Student: The target is a Nif11 domain-containing protein from Gimesia. Its largely helical site mixes many carboxylates and an occasional basic group with aromatic and aliphatic side chains. How can an antibody cover the greasy parts without stranding charges away from water?

The target sequence: MTEKSPDDYREPLSSEAIAALSEEVAELVESCRGIFDQDELAGVDHYLNHNEPEMAFEGLLIDLINANRVPDSFDSDQWKRIAQTAGLPAGGVFDEDIWNKFCIWLEEKQ

The starting antibody Fv: VH: EVQLVESGGGLVQPGGSLRLSCAASGFKFSYAAIHWVRQAPGKGLEWVAGIEIRFGDTYYADSVKGRFTISADTSKNTAYLQMNSLRAEDTAVYYCARTLIFSSAFFFYWGQGTLVTVSS VL: DIQMTQSPSSLSASVGDRVTITCRASQDISERLAWYQQKPGKAPKLLISWASSLQSGVPSRFSGSGSGTDFTLTISSLQPEDFATYYCQQGYGTPLTFGQGTKVEIK

The two are predicted to dock like this:
């Protein structure tokens, strides 16, 4: 009889946890409207409006890194936690290397 | 590793047709935006056409509207440029280039280019 | 259409020189401006996006500035590998347009 370690797998997110991620990502998008105009955020808003917060978050992160901008009151621990919840350490949909780029970019902000 | 590989260039008579291919790998093709940018010998860069694959939107420079068609086949991870009614001024190296989906239209990745020569 | 005008068309410089290239847009494009480097027989390489954001792996001697209509690429201390042609490009709207290029040559 083998006992699985708590670290061997993650439980799937509940529908309510997915909804919570969408609300968190929506707040982050709002904090970036001073950086990006409506056309630049249209793709991010599209994914949020279609209940795909992981792709919305990845897109927002790609745009921030490329612009080399952060919103006012940027909380790097919050953004890193949300990135992990969105599954970016395993590779993004738009950019397989996004997690590494993000970690390097955060180190540059210190 | 992102790769874009162009093919299909060659010598063609004025009024002829060619189809260029851009074979893509190292990213989720169906979520990409792919563009063609050309460079006439000894000249600068000229944007030709673009496609936002997920949404199906296409864009063309005025110099090629009605003659060129950009398309994508997600089952083959390949974008295409169908070039009809070719003219001498279409002679160029044609590059396939990729934006990131959410960035402004900046070209982060480029292929090596394929030469199209339109000459009698 | 948004016209992009680069200046100068070419320049000669020595290793170690500070090099400045300008790009002017025919209308306000905010910060939606990229700079590319191209060496003979090679595809262009993105150096700077968003007018001033240096791409990963690009040496820190490269910098960009500007907003609106007037933009500048600066190489603070020219190196042998920097002899190339440089292009600006607006990403504000279609048709996407490039400057005509600036060739940087060894003196």
């Amino acid at each position: 009889m083998t006992e699985k370690s708590p670290d061997d797998y993650r439980e799937p997110l509940s529908s309510e946890a997915i909804a919570a991620l969408s609300e968190e990502v929506a707040e982050l998008v709002e904090s970036c409207r001073g950086i990006f105009d409506q056309d630049e955020l249209a793709g991010v808003d599209h994914y949020l409006n279609h209940n795909e917060p992981e792709m919305a978050f990845e897109g927002l992160l790609i745009d921030l890194i490329n612009a080399n901008r952060v919103p006012d009151s940027f909380d790097s621990d919050q953004w890193k936690r949300i990135a992990q919840t969105a599954g970016l350490p395993a590779g993004g949909v738009f950019d397989e290397d996004i997690w590494n780029k993000f970690c390097i970019w955060l180190e540059e902000k210190q | 590793e992102v790769q874009l590989v162009e093919s299909g260039g060659g010598l063609v008579q004025p009024g002829g047709s060619l189809r260029l291919s851009c074979a893509a790998s190292g990213f989720k093709f169906s979520y990409a935006a792919i563009h063609w940018v050309r460079q006439a010998p000894g000249k600068g860069l000229e944007w030709v056409a673009g496609i936002e694959i997920r949404f199906g939107d296409t864009y063309y420079a005025d110099s090629v509207k009605g003659r060129f068609t950009i398309s994508a086949d997600t089952s083959k991870n390949t974008a295409y440029l169908q070039m009809n009614s070719l003219r001498a001024e279409d002679t160029a190296v044609y590059y396939c280039a990729r934006t990131l989906i959410f960035s402004s239209a900046f070209f982060f990745y480029w292929g090596q280019g394929t030469l199209v020569t339109v000459s009698s | 259409d948004i016209q992009m005008t680069q200046s100068p068309s070419s320049l000669s410089a020595s290793v170690g020189d500070r090099v400045t290239i300008t790009c002017r847009a025919s209308q306000d494009i905010s910060e939606r401006l990229a700079w590319y480097q191209q060496k003979p027989g090679k595809a262009p390489k993105l150096l700077i996006s968003w007018a001033s954001s240096l791409q990963s792996g690009v040496p820190s001697r490269f910098s960009g500035s500007g907003s609106g209509t007037d933009f500048t690429l600066t190489i603070s201390s020219l190196q042998p590998e920097d002899f190339a042609t440089y292009y600006c490009q607006q990403g504000y709207g279609t048709p996407l347009t490039f400057g005509q290029g600036t060739k940087v040559e060894i003196k």

Tutor: We can follow that through replacements, each made on the best design so far, which we call the template. Every structure and outcome here is a model's prediction, and none is an experimental measurement. Numbering runs sequentially along each chain, without an antibody scheme.

Student: The first trial changes heavy-chain leucine 100 to glutamate and phenylalanine 108 to leucine. Should it be considered a gain-of-binding variant?

Tutor: No, it is predicted to lose binding. In the template, these CDR-H3 residues rest against target Ile62 and Asn66, respectively. The variant cannot be placed reliably on the target. A carboxylate beside nonpolar Ile62 may be costly, but the two effects cannot be separated.

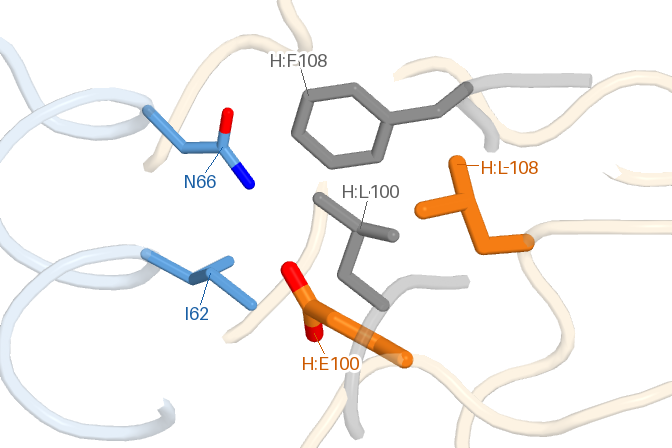
Heavy-chain leucine 100 to glutamate and phenylalanine 108 to leucine, with old side chains gray, new ones orange, and target Ile62 and Asn66 blue. The close-ups each come from a single predicted structure, whose polar contacts are dashed; the text counts only contacts that most of the models share.

Student: Gain, loss or no change from heavy-chain tyrosine 31 to glycine?

Tutor: A predicted loss. This CDR-H1 ring lies against target Tyr47, Met55, Val93 and Phe94, and without it no dependable pose emerges. Glycine has no side chain, so it presumably leaves that hydrophobic patch uncovered.

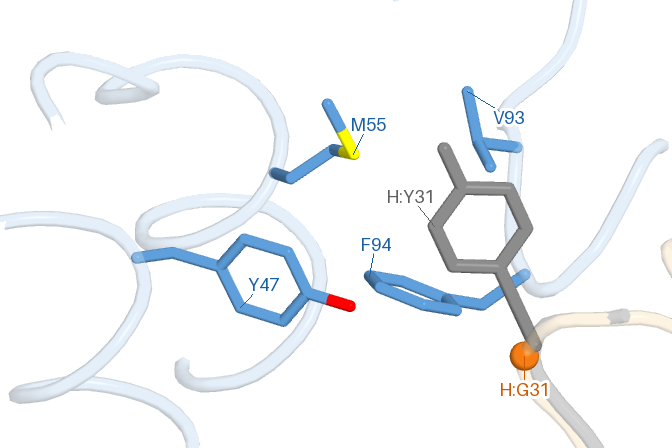
Heavy-chain tyrosine 31 to glycine, laid onto the template's pose, with target Tyr47, Met55, Val93 and Phe94.

Student: Would light-chain glutamate 31 to serine disrupt binding?

Tutor: No, it greatly enhances predicted binding, and this becomes the template. The CDR-L1 glutamate forms a salt bridge with target Arg69, whereas serine only grazes it, and light-chain Trp50 now settles against that arginine. Perhaps the smaller residue frees Arg69 to meet the indole, a contact that can be worth more than an ion pair competing with water.

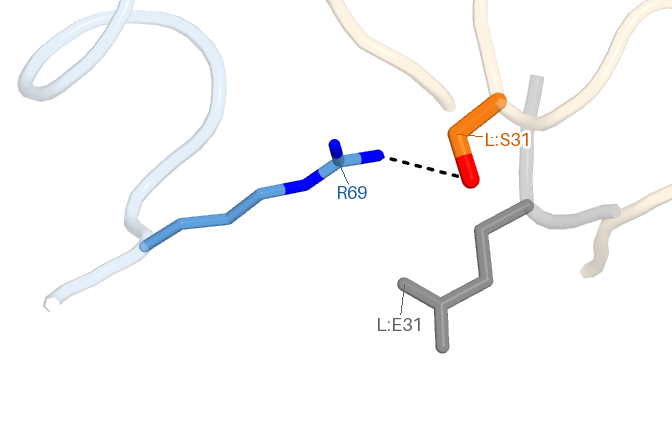
Light-chain glutamate 31 to serine, with target Arg69.

Student: Would changing heavy-chain leucine 100 and phenylalanine 102 both to methionine improve our hit?

Tutor: No, it is a predicted setback. Position 100 shifts from target Ile62 to Asp95, a poorer partner for a nonpolar chain. At 102, a ring lying on target Gly43 and Tyr47 gives way to a flexible chain that hardly reaches Gly43. Either change could be responsible.

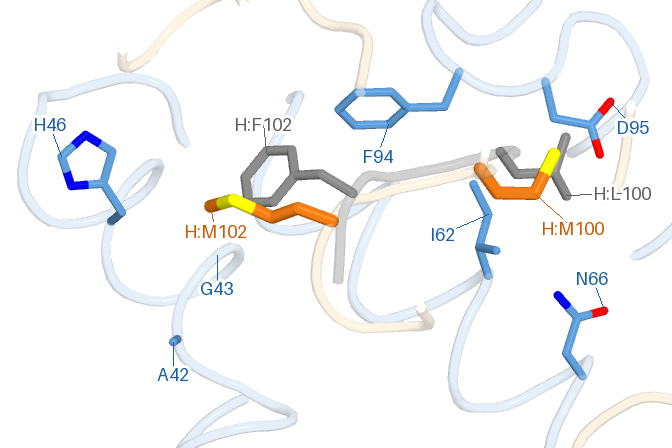
Heavy-chain leucine 100 and phenylalanine 102 to methionine, with target residues including Gly43, Ile62 and Asp95.

Student: Where does heavy-chain phenylalanine 102 to serine land relative to the template?

Tutor: Far below it in the predictions, with no trustworthy pose. Serine is too small to reproduce the ring's packing on target Gly43 and Tyr47, which suggests that this template leans heavily on that contact.

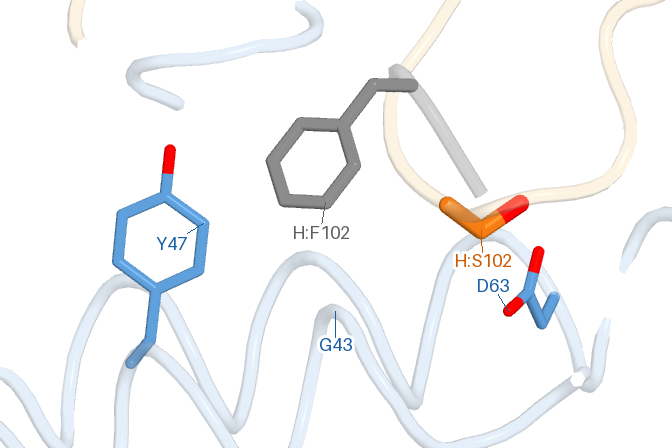
Heavy-chain phenylalanine 102 to serine, laid onto the template's pose, with target Gly43, Tyr47 and Asp63.

Student: What's the binding outcome of heavy-chain isoleucine 101 to tryptophan?

Tutor: A predicted improvement, and it is carried forward. Isoleucine touches only target Ile62, while tryptophan reaches Gly43, Val44, Tyr47, Gly59, Ile62, Asp63 and Phe94, and hydrogen-bonds to Asp63. The two helical glycines probably leave room for a broad ring, whose NH suits the carboxylate.

Elsewhere, heavy-chain Glu52 gains a hydrogen bond to target Tyr47, heavy-chain Phe55 trades target His46 for His50, and light-chain Trp50 reaches target Asp63. Heavy-chain Phe108 leaves target Asn66.

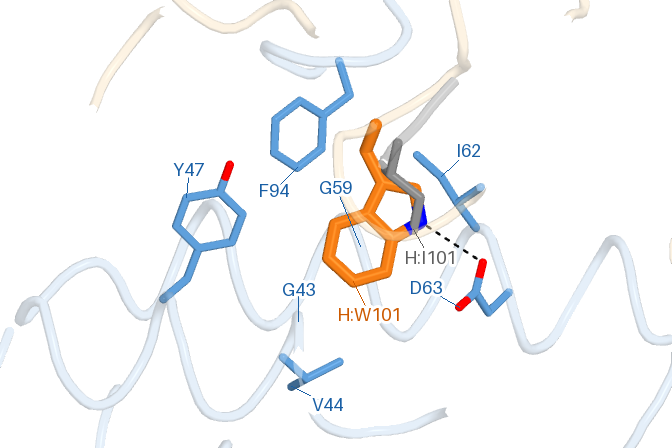
Heavy-chain isoleucine 101 to tryptophan, with target Gly43, Val44, Tyr47, Gly59, Ile62, Asp63 and Phe94.

Student: Should heavy-chain arginine 54 to tyrosine, together with light-chain tyrosine 92 to arginine, count as a gain of binding?

Tutor: Yes, modelled binding improves, and both enter the template. In CDR-H2, Tyr54 exchanges arginine's salt bridge to target Glu52 for a hydrogen bond and packing, and keeps contact with target Met55. In CDR-L3, Arg92 still lies against target Asp39 but replaces a hydrogen bond there with salt bridges to Asp37 and Asp39. Heavy-chain Phe55 also regains target His46. A cation suits that acidic pair, though neither replacement can take the credit alone.

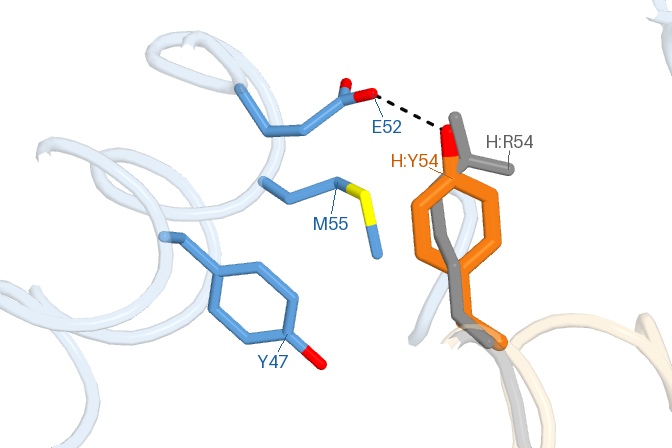
Heavy-chain arginine 54 to tyrosine, with target Tyr47, Glu52 and Met55.

Student: Gain, loss or no change from heavy-chain glutamate 52 to tyrosine, with light-chain arginine 92 back to tyrosine?

Tutor: A computed loss. Heavy-chain position 52 gives up its hydrogen bond to target Tyr47 and finds no lasting partner. Light-chain position 92 loses both salt bridges and merely brushes target Asp39. Heavy-chain Tyr54 gains packing on target Tyr47, and heavy-chain Ser103 bonds to target Asp63 and the Glu40 backbone, but these apparently do not compensate.

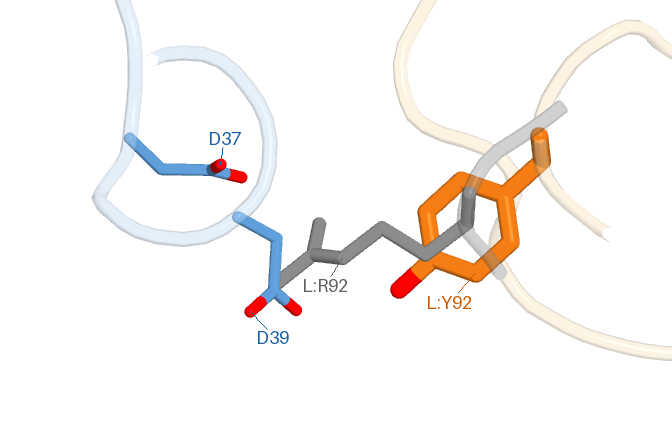
Light-chain arginine 92 to tyrosine, with target Asp37 and Asp39.

Student: Would heavy-chain tryptophan 101 to serine disrupt binding?

Tutor: Yes, binding is expected to suffer. Of the indole's many target contacts, serine keeps only Phe94, and the hydrogen bond to Asp63 disappears. The space between the helices is probably left unfilled.

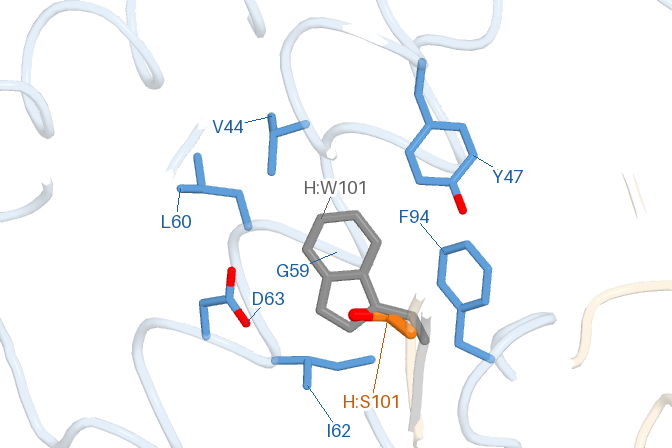
Heavy-chain tryptophan 101 to serine, with target residues including Tyr47, Ile62, Asp63 and Phe94.

Student: Would heavy-chain phenylalanine 102 to serine plus alanine 105 to tyrosine improve our hit?

Tutor: No, it is predicted to be a lateral change, so the template stays. Ser102 swaps packing on target Gly43, His46 and Tyr47 for a hydrogen bond to Tyr47, and neither residue at 105 holds a contact. The same serine is very costly in the earlier template. Trp101 may now anchor the loop, since it also covers target Gly43 and Tyr47.

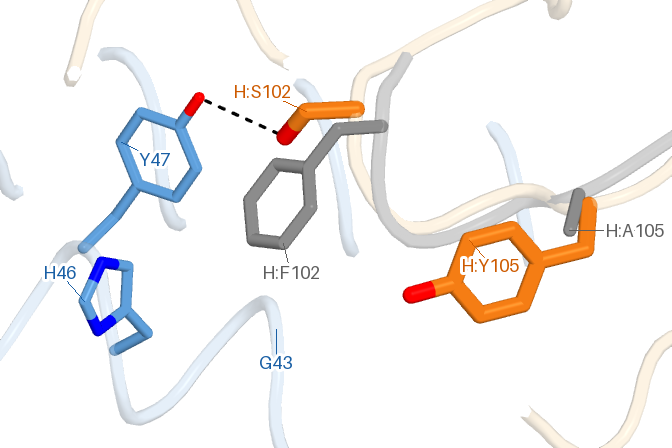
Heavy-chain phenylalanine 102 to serine and alanine 105 to tyrosine, with target Gly43, His46 and Tyr47.

Student: Where does heavy-chain tyrosine 54 to glutamate land?

Tutor: On par in the predictions, and it is not kept. The side chain leaves target Glu52 and Met55 to touch and hydrogen-bond Tyr47. Heavy-chain Glu52 loses its own bond to that tyrosine, and heavy-chain Phe55 loses target His50. Among other shifts, light-chain Arg92 gains a salt bridge to target Glu40. The gains and losses seem to cancel.

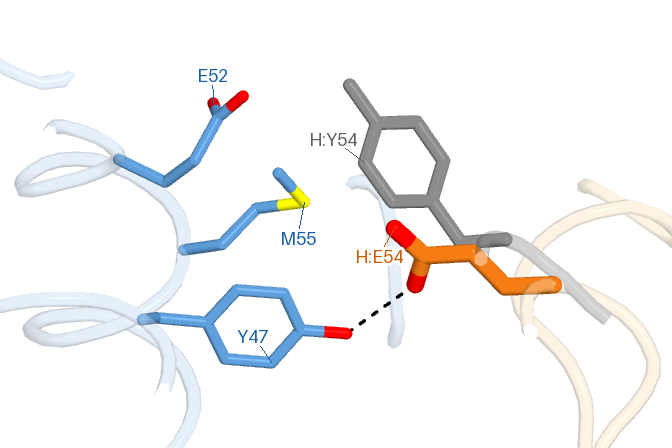
Heavy-chain tyrosine 54 to glutamate, with target Tyr47, Glu52 and Met55.

Student: What's the binding outcome of light-chain arginine 92 to proline?

Tutor: No meaningful shift is predicted, and arginine stays. Proline forfeits the salt bridges to target Asp37 and Asp39, only skimming the latter. However, light-chain Arg32 now pairs with target Asp37 and Glu40, so another cation may be covering this acidic patch.

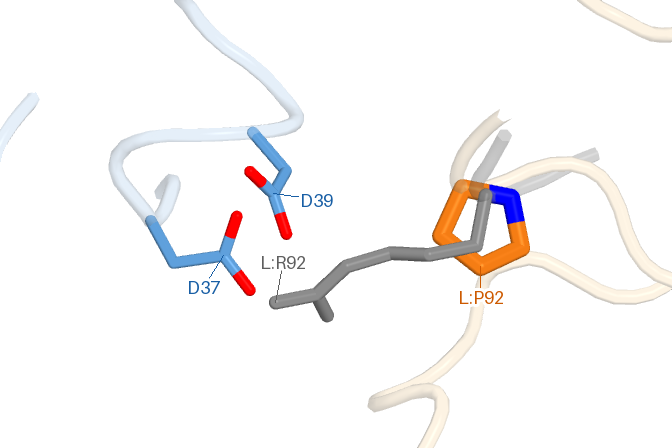
Light-chain arginine 92 to proline, with target Asp37 and Asp39.

Student: Is heavy-chain threonine 99 to glutamate with phenylalanine 102 to serine a gain-of-binding variant?

Tutor: No, predicted binding is about the same, and neither is adopted. Position 99 has no persistent contact before or after, and Ser102 again trades ring packing for a hydrogen bond to target Tyr47. Heavy-chain Phe108 and light-chain Ser49 pick up target Asn66, while light-chain Arg32 bonds to the target's Glu40 backbone, which may help offset the missing ring.

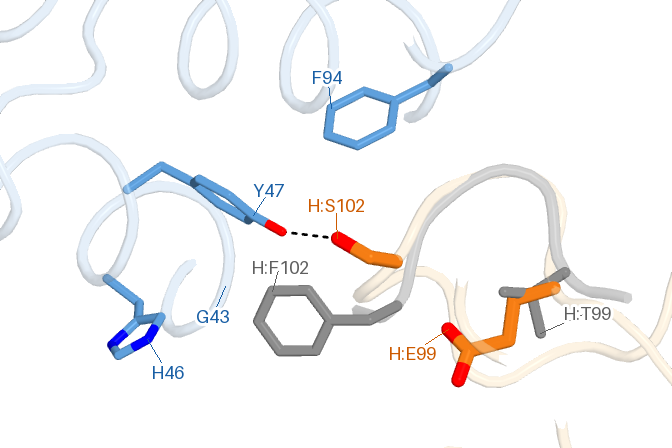
Heavy-chain threonine 99 to glutamate and phenylalanine 102 to serine, with target Gly43, His46, Tyr47 and Phe94.

Student: Gain, loss or no change from light-chain serine 30 to glycine?

Tutor: No real change in the prediction, so serine remains. Its hydrogen bond to target Glu40 goes, while heavy-chain Tyr31 gains one to target Asp8. Water may readily stand in for the lost hydroxyl.

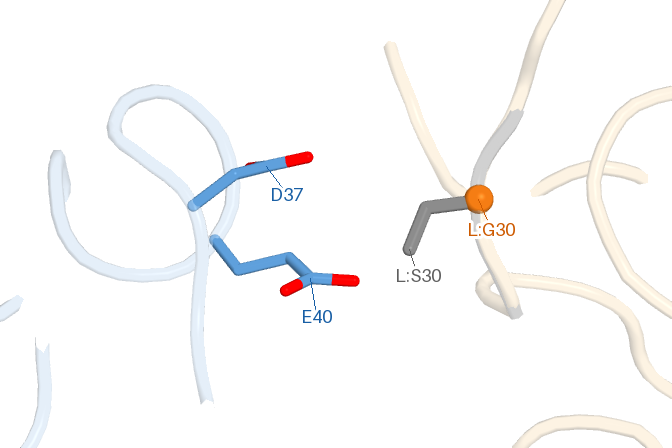
Light-chain serine 30 to glycine, with target Asp37 and Glu40.

Student: Would heavy-chain lysine 28 to alanine with tryptophan 101 to histidine disrupt binding?

Tutor: Yes, modelled binding weakens. Ala28 keeps target Val93 but loses Glu96. His101 retains the hydrogen bond to target Asp63, yet no longer reaches Gly43, Val44 or Tyr47. Target Tyr47 now bonds to the heavy-chain Phe102 backbone instead of heavy-chain Glu52. The smaller ring is a plausible cause, though this trial does not isolate it.

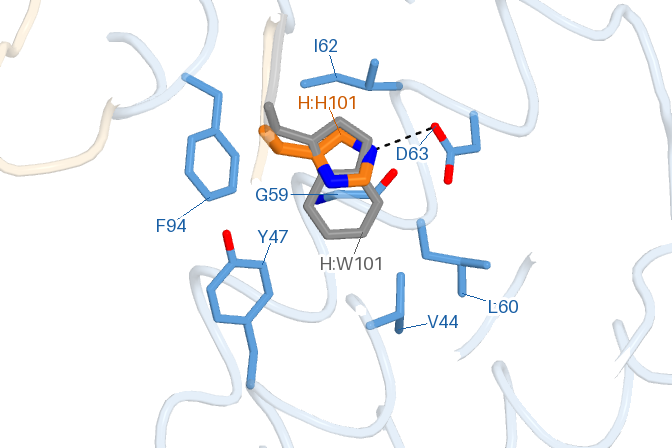
Heavy-chain tryptophan 101 to histidine, with target residues including Val44, Tyr47, Asp63 and Phe94.

Student: Would swapping the template for the heavy-chain glutamate 52 to methionine variant improve our hit?

Tutor: No, the prediction is a setback. Methionine loses the hydrogen bond to target Tyr47 and makes no stable contact. Heavy-chain Tyr54 moves against that tyrosine and heavy-chain Lys28 bonds to the target's Gly92 backbone, evidently without making up the difference. Together with the earlier tyrosine variant, this suggests that the position favors a carboxylate to accept the target's hydroxyl.

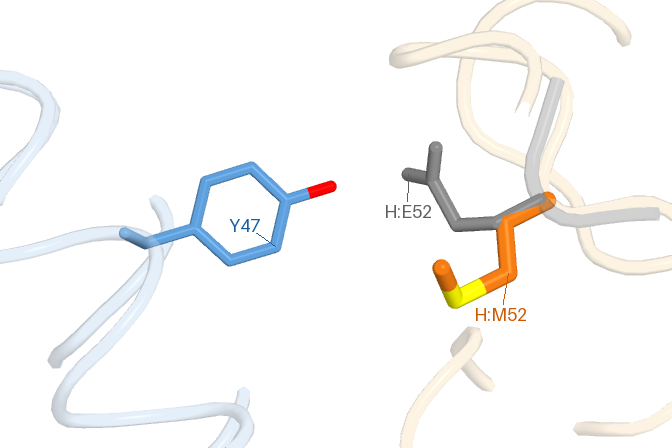
Heavy-chain glutamate 52 to methionine, with target Tyr47.

Student: Which design comes out best overall?

Tutor: The one combining heavy-chain arginine 54 to tyrosine and isoleucine 101 to tryptophan with light-chain glutamate 31 to serine and tyrosine 92 to arginine. It is predicted to be far better than the start, and its interface is modelled with confidence.

Its sequence: VH: EVQLVESGGGLVQPGGSLRLSCAASGFKFSYAAIHWVRQAPGKGLEWVAGIEIYFGDTYYADSVKGRFTISADTSKNTAYLQMNSLRAEDTAVYYCARTLWFSSAFFFYWGQGTLVTVSS VL: DIQMTQSPSSLSASVGDRVTITCRASQDISSRLAWYQQKPGKAPKLLISWASSLQSGVPSRFSGSGSGTDFTLTISSLQPEDFATYYCQQGRGTPLTFGQGTKVEIK

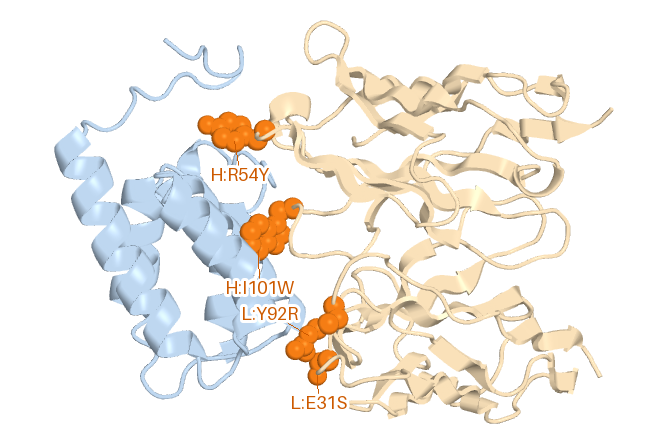
The whole final complex, with the target pale blue, the binder pale orange and side chains that differ from the start as orange spheres.

Student: So what does this target want from a binder?

Tutor: The predictions favor aromatic cover with a few well-placed polar groups. On the heavy chain, that means tryptophan at 101 to span the helices and bond to target Asp63, tyrosine at 31 over target Met55, Val93 and Phe94, and glutamate at 52 for target Tyr47. On the light chain, they favor a small, neutral serine at 31, with Trp50 lying against target Arg69.

A light-chain arginine near target Asp37 seems useful, though it need not be at 92. Heavy-chain position 54 and light-chain position 30 each tolerate a change, and heavy-chain Phe102 looks dispensable only in the later designs containing Trp101.

The predictions argue against shrinking heavy-chain 31 or 101, removing the carboxylate at heavy-chain 52, or restoring glutamate at light-chain 31, despite its salt bridge. They also lean toward keeping heavy-chain Leu100 against target Ile62, although that rests only on paired replacements.